# Side-chain substitutions in a nanobody against a DUF465 protein

The nanobody covers a largely helical surface of its target, a DUF465 domain-containing protein from Acidithiobacillaceae. One stretch of this surface is rich in arginine and histidine, while the other sets hydrophobic side chains among glutamates and neutral polar residues.

Target sequence: MNDTDRQARIHHLQNRRHALLQRREQRGAPVASIDMELNVVRSELQALYEVGRLQAPHRATQHGFPLQSRG

Starting nanobody: EVQLVESGGGLVKPGGSLRLSCAASGFTFSNYIMAWFRQAPGKEREFVSAIGILGVTVYARSVKGRFTISRDNAKNSLYLQMNSLRAEDTAVYYCAAFDVGYDSDSDESFQYWGQGTLVTVSS

This is the structural model for those sequences.
């Protein structure tokens, strides 16, 4: 999996997590079902974050700035 | 068109084993989180297990240690190895797919579902 694909999947799963959390707050929400879906989404996000940490020694830029210069 | 076709269900005695398969077509299988759900008569459908794009697995507490989910992306197939089966495992088992790249207002994560395969655990 290349980094562009990994980042795109992270963005989509983060959006899905946000939508599930908003749905969970609604009156009458199926909380047990939503919590299981959140578990799946969170587990996949964790795996995608871990792959990025192991594959890329650092990101060269974020919005054009090297992250290493911060510190 | 998306198809998910489950197979491998049947009648088995308590303590026995079964292996379920799900053949997928009509989508890029390797881009989907895949899952098994089950529904016993008179009960709500419940989550059994999921496997992510990177192979990370999640299990319901009631099946952890007895069931093993796996996938073979080259064969577009999802599997569930069920060991130490119990009467409470009796249900119709469904294969389901979650498109991680889909940005939708839908409340449902799993958009595609198979027709199910019946597992009966009885003496």
């Amino acid at each position: 999996m290349n980094d562009t694909d990994r980042q795109a999947r992270i963005h989509h799963l983060q959006n899905r997590r946000h939508a599930l959390l908003q749905r969970r707050e609604q009156r009458g929400a199926p909380v047990a079902s939503i919590d299981m879906e959140l578990n799946v989404v969170r587990s996949e996000l964790q795996a995608l974050y871990e792959v990025g940490r192991l594959q890329a020694p650092h990101r060269a830029t974020q919005h054009g700035f090297p992250l290493q210069s911060r510190g | 068109e998306v198809q998910l076709v489950e197979s491998g269900g049947g009648l088995v005695k308590p303590g026995g084993s079964l292996r379920l398969s799900c053949a997928a077509s009509g989508f890029t299988f390797s881009n989907y989180i895949m899952a098994w759900f089950r529904q016993a008569p008179g009960k709500e459908r419940e989550f059994v297990s999921a496997i992510g794009i990177l192979g990370v697995t999640v299990y319901a507490r009631s099946v952890k240690g007895r069931f093993t989910i796996s996938r073979d992306n080259a064969k577009n197939s999802l599997y569930l190895q069920m060991n130490s089966l119990r009467a409470e495992d009796t249900a119709v088992y469904y294969c389901a797919a979650f498109d991680v790249g889909y940005d939708s207002d839908s409340d449902e994560s799993f958009q595609y579902w198979g027709q199910g395969t019946l597992v009966t655990v009885s003496s």

Residues are numbered sequentially along each chain, without an antibody numbering scheme. The nanobody's CDR3 loop faces target Leu13, Arg16 and Glu37, CDR2 lies over target Glu44 to Val51, and the framework covers target Met36 and Val40. All structures and binding changes described here are computed predictions, not experimental observations.

Each candidate is built on, and compared with, the template, meaning the best design so far. A substitution is carried forward only when its candidate becomes the template.

## G52L

Gly52 in CDR2, which just grazes target Glu44, becomes leucine. The result is a predicted loss. The candidate cannot be placed reliably on the target, possibly because there is little room for a side chain here, or because the loop needs glycine's flexibility.

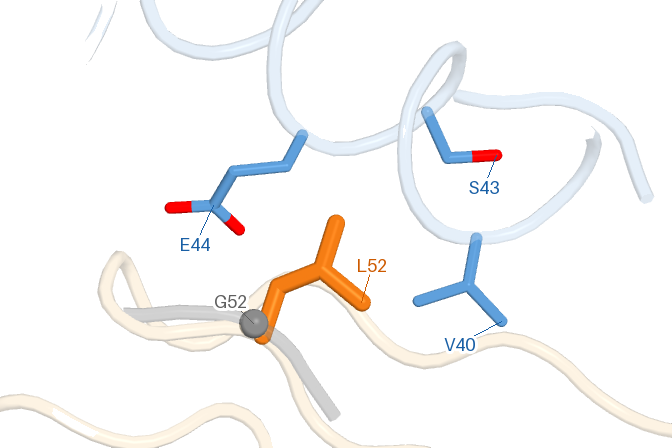
G52L beside target Val40, Ser43 and Glu44, with the old residue in gray, the new one in orange and the target's residues in blue. These views use one predicted model apiece and draw its polar contacts as dashes; the description keeps to bonds found in a majority of the models.

## V58W

Tryptophan replaces CDR2 Val58, which makes faint contact with target Asn39 and Ser43. Predicted binding is greatly reduced. No dependable arrangement of the complex emerges, and the indole ring may simply be too large for this spot.

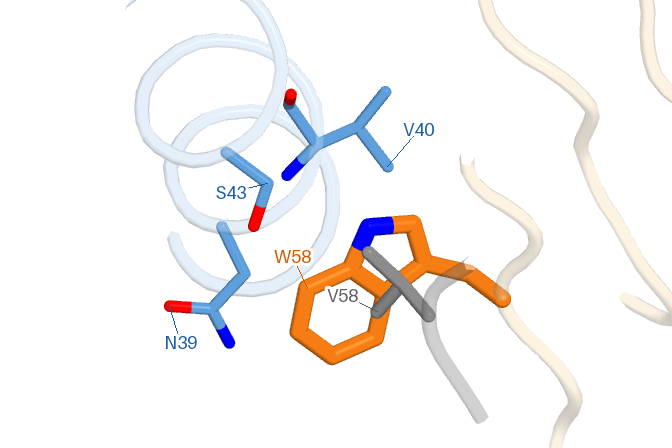
V58W with target Asn39, Val40 and Ser43.

## I53F and V100P

Ile53 in CDR2 rests against target Arg9 and makes a backbone hydrogen bond to target Glu44, while Val100 in CDR3 contacts target Leu13. With phenylalanine and proline in their respective places, predicted binding is essentially unchanged, and the template stays.

Phe53 keeps the old contacts and adds packing against target Glu44 and Leu48. Pro100 gives up target Leu13 and only brushes His12. A gain may be cancelling a loss, but the pair does not separate the two effects.

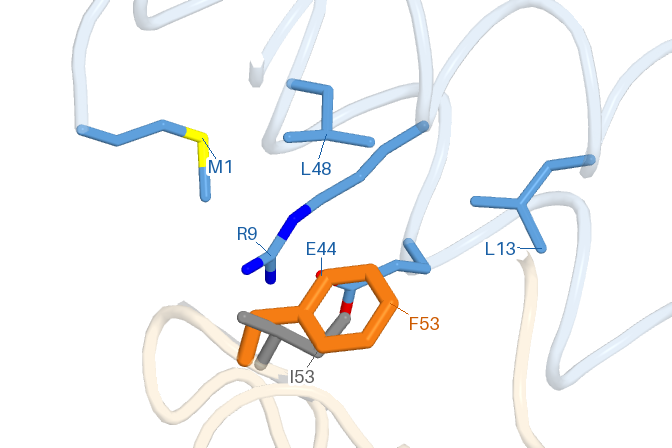
I53F among target Arg9, Glu44 and Leu48.

## F98H

Phe98 in CDR3, which lies against target Arg16 and Val41, changes to histidine. This candidate comes out far behind in the prediction. Its placement is uncertain, but a smaller, more polar ring is probably a poor partner for valine and for the aliphatic part of arginine.

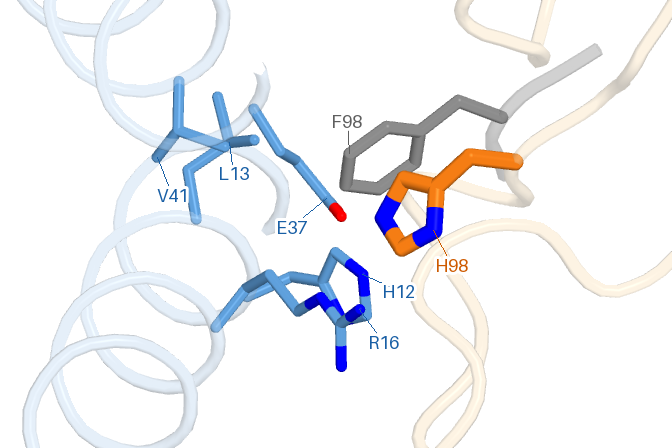
F98H near target Leu13, Arg16 and Val41.

## I53P

Proline takes the place of Ile53, the CDR2 residue that contacts target Arg9 and bonds through its backbone to target Glu44. The substitution is predicted to destabilize the complex severely, and the new contacts are unresolved. Proline lacks an amide hydrogen and restricts the backbone, so it may disrupt the bond that isoleucine and phenylalanine both maintain.

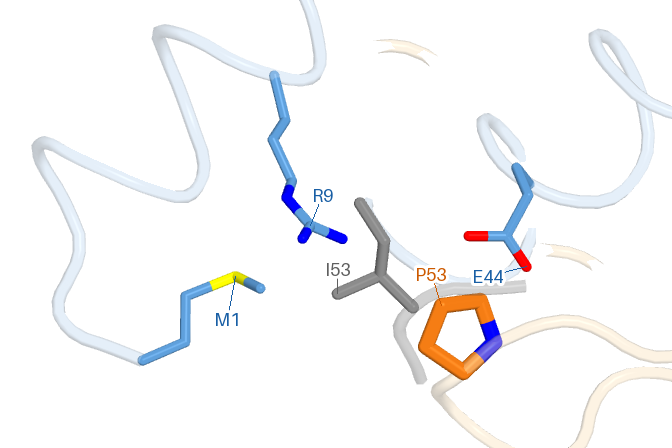
I53P with target Met1, Arg9 and Glu44.

## N31G and L54M

CDR1 Asn31, hydrogen-bonded to target Arg9, becomes glycine. CDR2 Leu54, nestled among target Met1, Ala47, Leu48 and Val51, becomes methionine. Together they reduce predicted binding and leave no trustworthy geometry to inspect. Removing a polar side chain or exchanging leucine for a more flexible one could each be responsible.

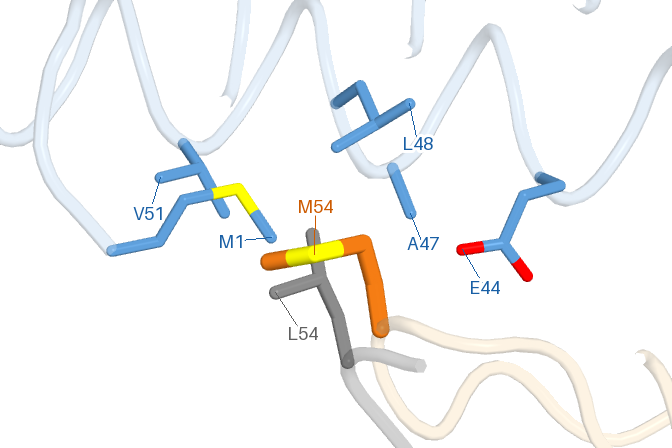
L54M among target Met1, Ala47, Leu48 and Val51.

## V100T and S109P

In CDR3, threonine replaces Val100, which touches target Leu13, and proline replaces Ser109, which hydrogen-bonds to target Arg16 and Glu37. The pair comes out behind in the prediction, with no well-defined binding orientation. Threonine adds a hydroxyl at a hydrophobic contact and proline removes one from a polar network, so either may be at fault.

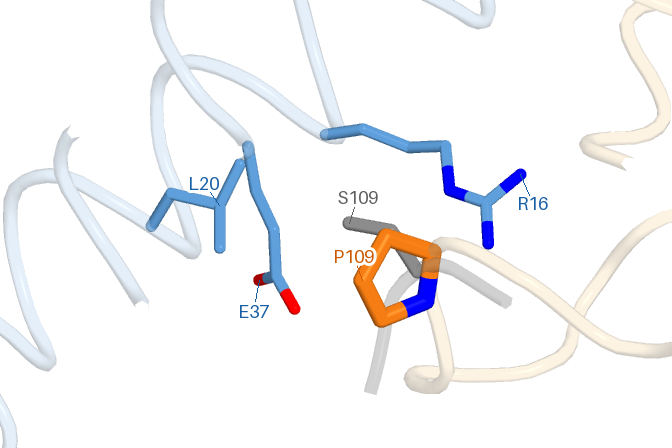
S109P near target Arg16, Leu20 and Glu37.

## F98W and G101Y

Two CDR3 positions grow larger. Phe98, against target Arg16 and Val41, becomes tryptophan, and Gly101, which scarcely reaches target His12, becomes tyrosine. Predicted binding is improved, and this candidate becomes the template.

Trp98 retains the phenylalanine's partners and adds target Leu13. Tyr101 lies against target Ala8, Arg9 and His12 and hydrogen-bonds to target Asp5 and Arg9. Elsewhere, nanobody Val58 settles against target Asn39, while nanobody Ser109 loses its packing with target Glu37. Broader coverage of the target's first helical stretch probably explains the gain, though neither substitution can be credited alone.

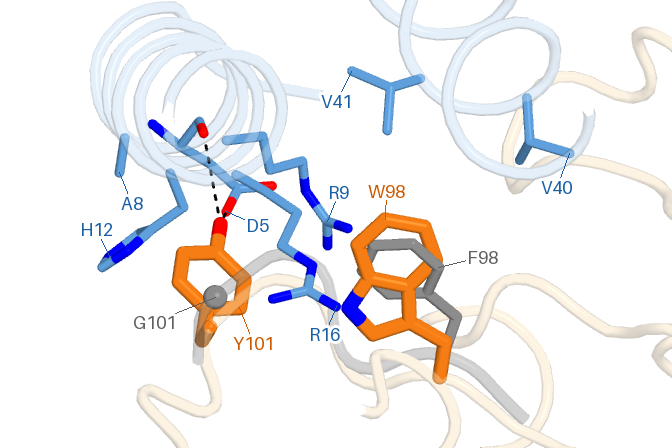
F98W and G101Y with target Asp5, Ala8, Arg9, His12, Arg16 and Val41.

## G52R and D107F

Arginine replaces CDR2 Gly52, next to target Glu44. Phenylalanine replaces CDR3 Asp107, which leans on target Arg23 and makes backbone hydrogen bonds to target Arg16 and Arg23. A large predicted loss follows, and the complex has no reliable structure. Crowding in CDR2 and removal of a negative charge near two arginines are both plausible causes.

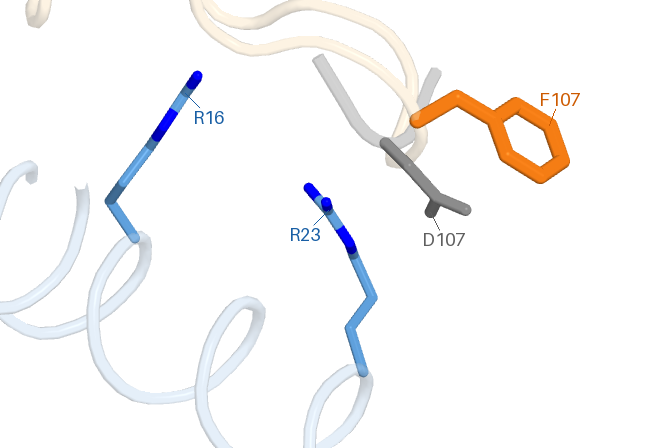
D107F beside target Arg16 and Arg23.

## G52R

Here Gly52, with its slight contact to target Glu44, becomes arginine on its own. Predicted binding is sharply reduced, so this substitution needs no help from D107F to do harm. Although arginine could in principle pair with the glutamate, no convincing fit appears. Taken with the leucine result, this suggests a position limited by space or backbone shape.

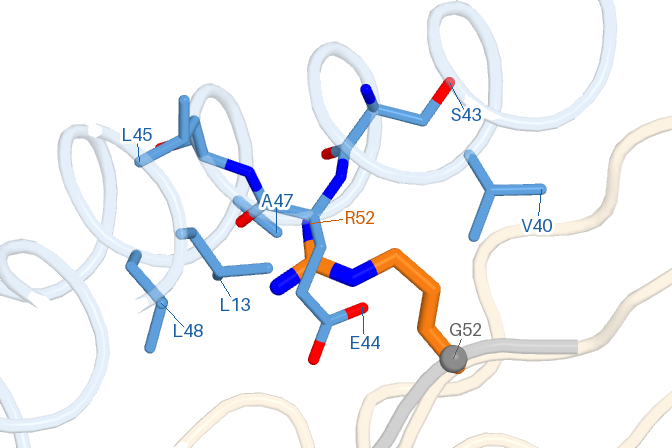
G52R laid onto the template's pose, near target Val40, Ser43, Glu44 and Ala47.

## V56Y

Val56 in CDR2 only skims target Ser43 and Ala47. Changing it to tyrosine gives a predicted gain, and the substitution is carried forward.

Tyr56 sits against target Gln46 and Ala47, apparently spanning a gap that valine is too short to fill. Nanobody Asn31 also gains a backbone hydrogen bond to target Arg9, and nanobody Ile53 now reaches target Met1.

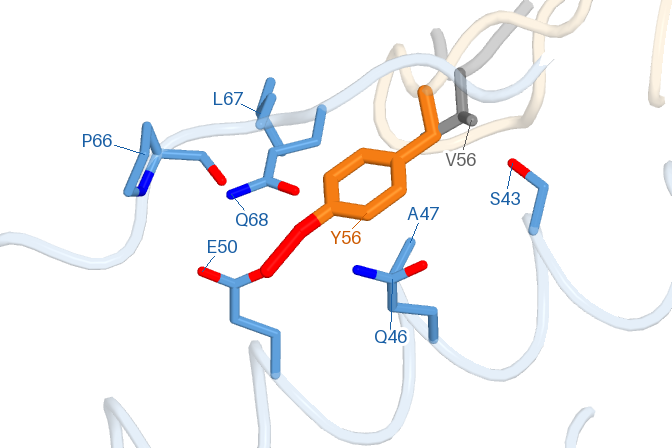
V56Y near target Ser43, Gln46, Ala47 and Glu50.

## E108S

Glu108 in CDR3, in marginal contact with target Arg16, is shortened to serine. The candidate comes out ahead in the prediction and becomes the template.

Ser108 itself only brushes target Arg16 and Glu37, but neighbouring Ser109 gains a backbone hydrogen bond to that glutamate. The benefit may be indirect, with the removal of a negative charge letting the loop settle beside an acidic target residue.

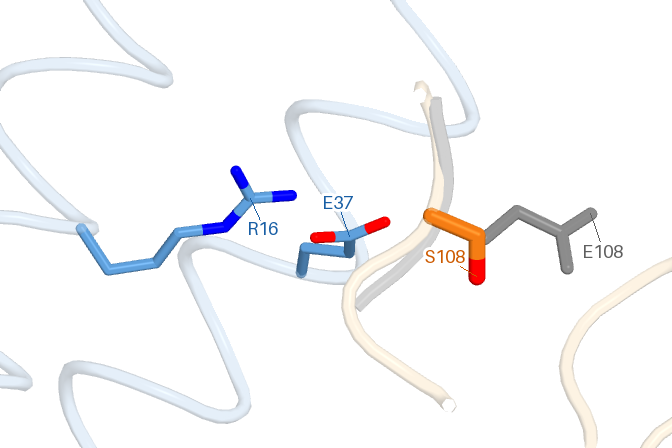
E108S with target Arg16 and Glu37.

## A50Y

Tyrosine replaces CDR2 Ala50, whose methyl group meets target Val40. This is predicted to destabilize the complex strongly.

Tyr50 contacts target Met36 and Val40 and hydrogen-bonds to target Ser43 and the backbone of Asn39. Further contacts appear elsewhere, yet nanobody Phe47 loses target Val40, and nanobody Ile53 loses target Met1 and Arg9. The ring seems to disturb the existing fit, a cost that new contacts need not repay.

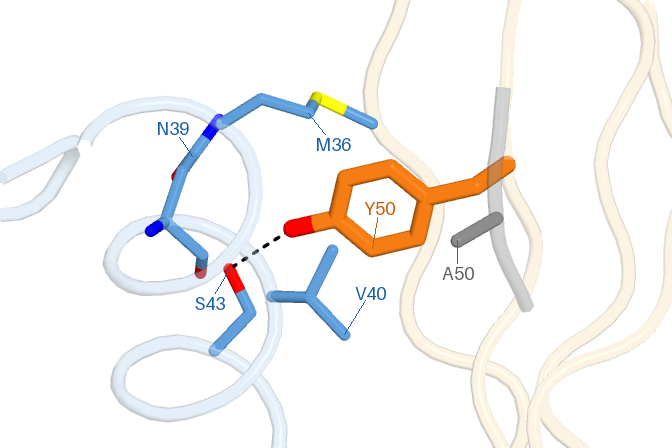
A50Y among target Met36, Asn39, Val40 and Ser43.

## S104D

Ser104 in CDR3, just within reach of target Arg16, becomes aspartate. The predicted loss is large. Asp104 makes no persistent contact with the target, despite the nearby positive charge, and the contacts do not explain the result.

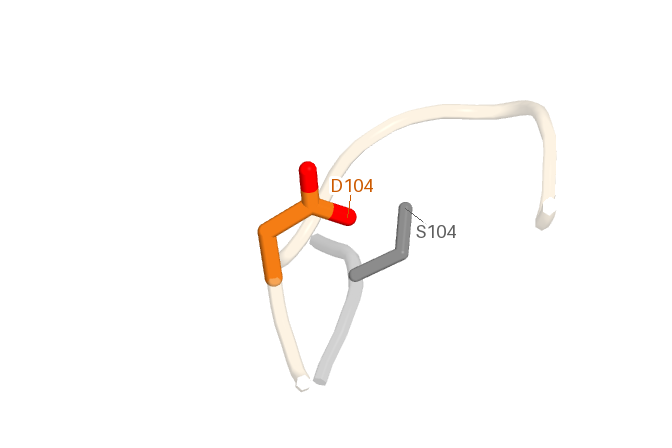
S104D, with no target residue close enough to be drawn.

## N31Y

In the current template, CDR1 Asn31 touches target Arg9 only lightly. With tyrosine there, predicted binding stays about the same, and the substitution is not kept. Tyr31 bonds to target Arg9 through its backbone, which suggests that the ring contributes little.

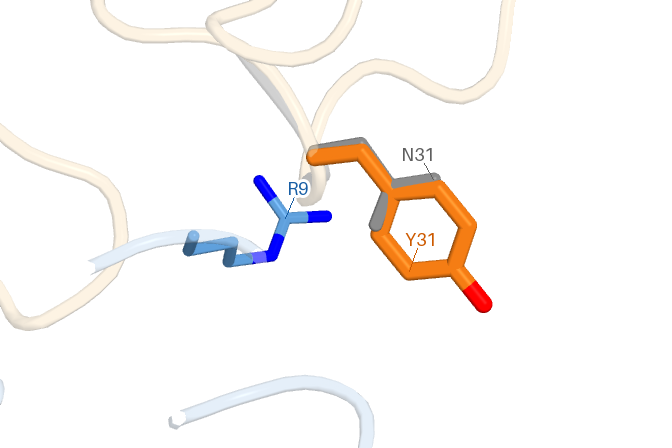
N31Y beside target Arg9.

## Y56W

CDR2 Tyr56, resting on target Gln46 and Ala47, is enlarged to tryptophan. The candidate falls behind in the prediction.

Trp56 instead contacts target Val40, Ser43 and Glu44, with a hydrogen bond to the last. Nanobody Ile53 gains packing with that glutamate, but nanobody Phe47 and Ala50 lose target Val40, and nanobody Trp98 loses target Leu13. Tyrosine seems to fit the available space, whereas the larger ring appears to displace established contacts.

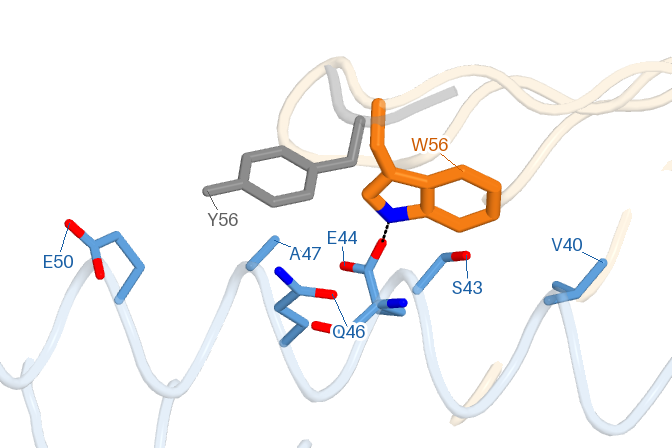
Y56W with target Val40, Ser43, Glu44, Gln46 and Ala47.

## V100D

Aspartate replaces CDR3 Val100, which now lies against target Arg9 and Leu13. Predicted binding is much reduced.

Asp100 forms a salt bridge with target Arg9, but the valine's packing is gone. Nanobody Ala50 and Tyr56 also lose target Val40 and Gln46, respectively, and nanobody Tyr101 loses a hydrogen bond to target Asp5. The ion pair probably cannot offset the cost of stripping water from a carboxylate beside leucine.

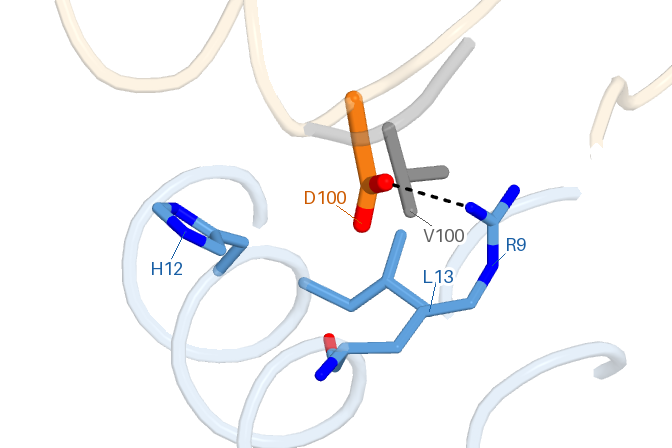
V100D near target Arg9, His12 and Leu13.

## S109N

CDR3 Ser109 hydrogen-bonds to target Arg16 and Glu37, and its backbone also bonds to that glutamate. Substituting asparagine brings a heavy predicted loss.

Asn109 keeps only side-chain hydrogen bonding to target Glu37, and the nanobody shifts. Its Val100 gains contacts with target His12 and Arg16, but its Ile33 leaves target Glu44, and its Phe47 and Ala50 leave target Val40. The longer amide likely cannot reproduce the geometry of serine's hydroxyl.

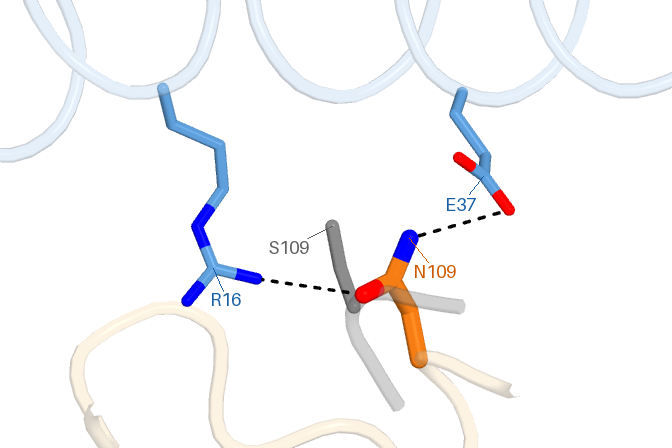
S109N with target Arg16 and Glu37.

## The design with V56Y, F98W, G101Y and E108S

The best design of the series carries these four substitutions. It comes out far ahead of the starting nanobody in the prediction, and its interface is modelled with confidence.

Final nanobody: EVQLVESGGGLVKPGGSLRLSCAASGFTFSNYIMAWFRQAPGKEREFVSAIGILGYTVYARSVKGRFTISRDNAKNSLYLQMNSLRAEDTAVYYCAAWDVYYDSDSDSSFQYWGQGTLVTVSS

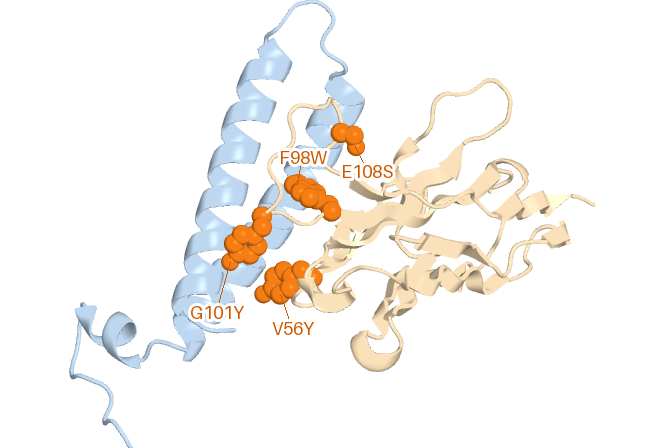
The whole final complex, with the target in pale blue, the nanobody in pale orange and the side chains that differ from the start as orange spheres.

## What this target wants from a binder

The predictions favor aromatic side chains where the helices leave room for them. In CDR3, these are Trp98, spanning target Leu13, Arg16, Val40 and Val41, together with Tyr101, along target Asp5, Ala8, Arg9 and His12. In CDR2, Tyr56 over target Gln46 and Ala47 is preferred to both valine and tryptophan.

Hydrophobic packing surrounds these rings. Nanobody Ile33, Phe37, Phe47 and Ala50 cover the patch at target Met36 and Val40, nanobody Leu54 meets target Ala47, Leu48 and Val51, and nanobody Val100 meets target Leu13. Near target Arg16 and Glu37, the predictions prefer small polar residues, with nanobody Ser109 bridging the two and Ser108 beside it.

They disfavor added bulk at nanobody Ala50, Gly52 and Val58, proline at position 53, histidine at 98, aspartate at 100 or 104, and asparagine at 109. Several candidates gain a hydrogen bond or salt bridge and still fall behind while losing packing around target Val40, so the predictions favor additions that leave the existing fit intact.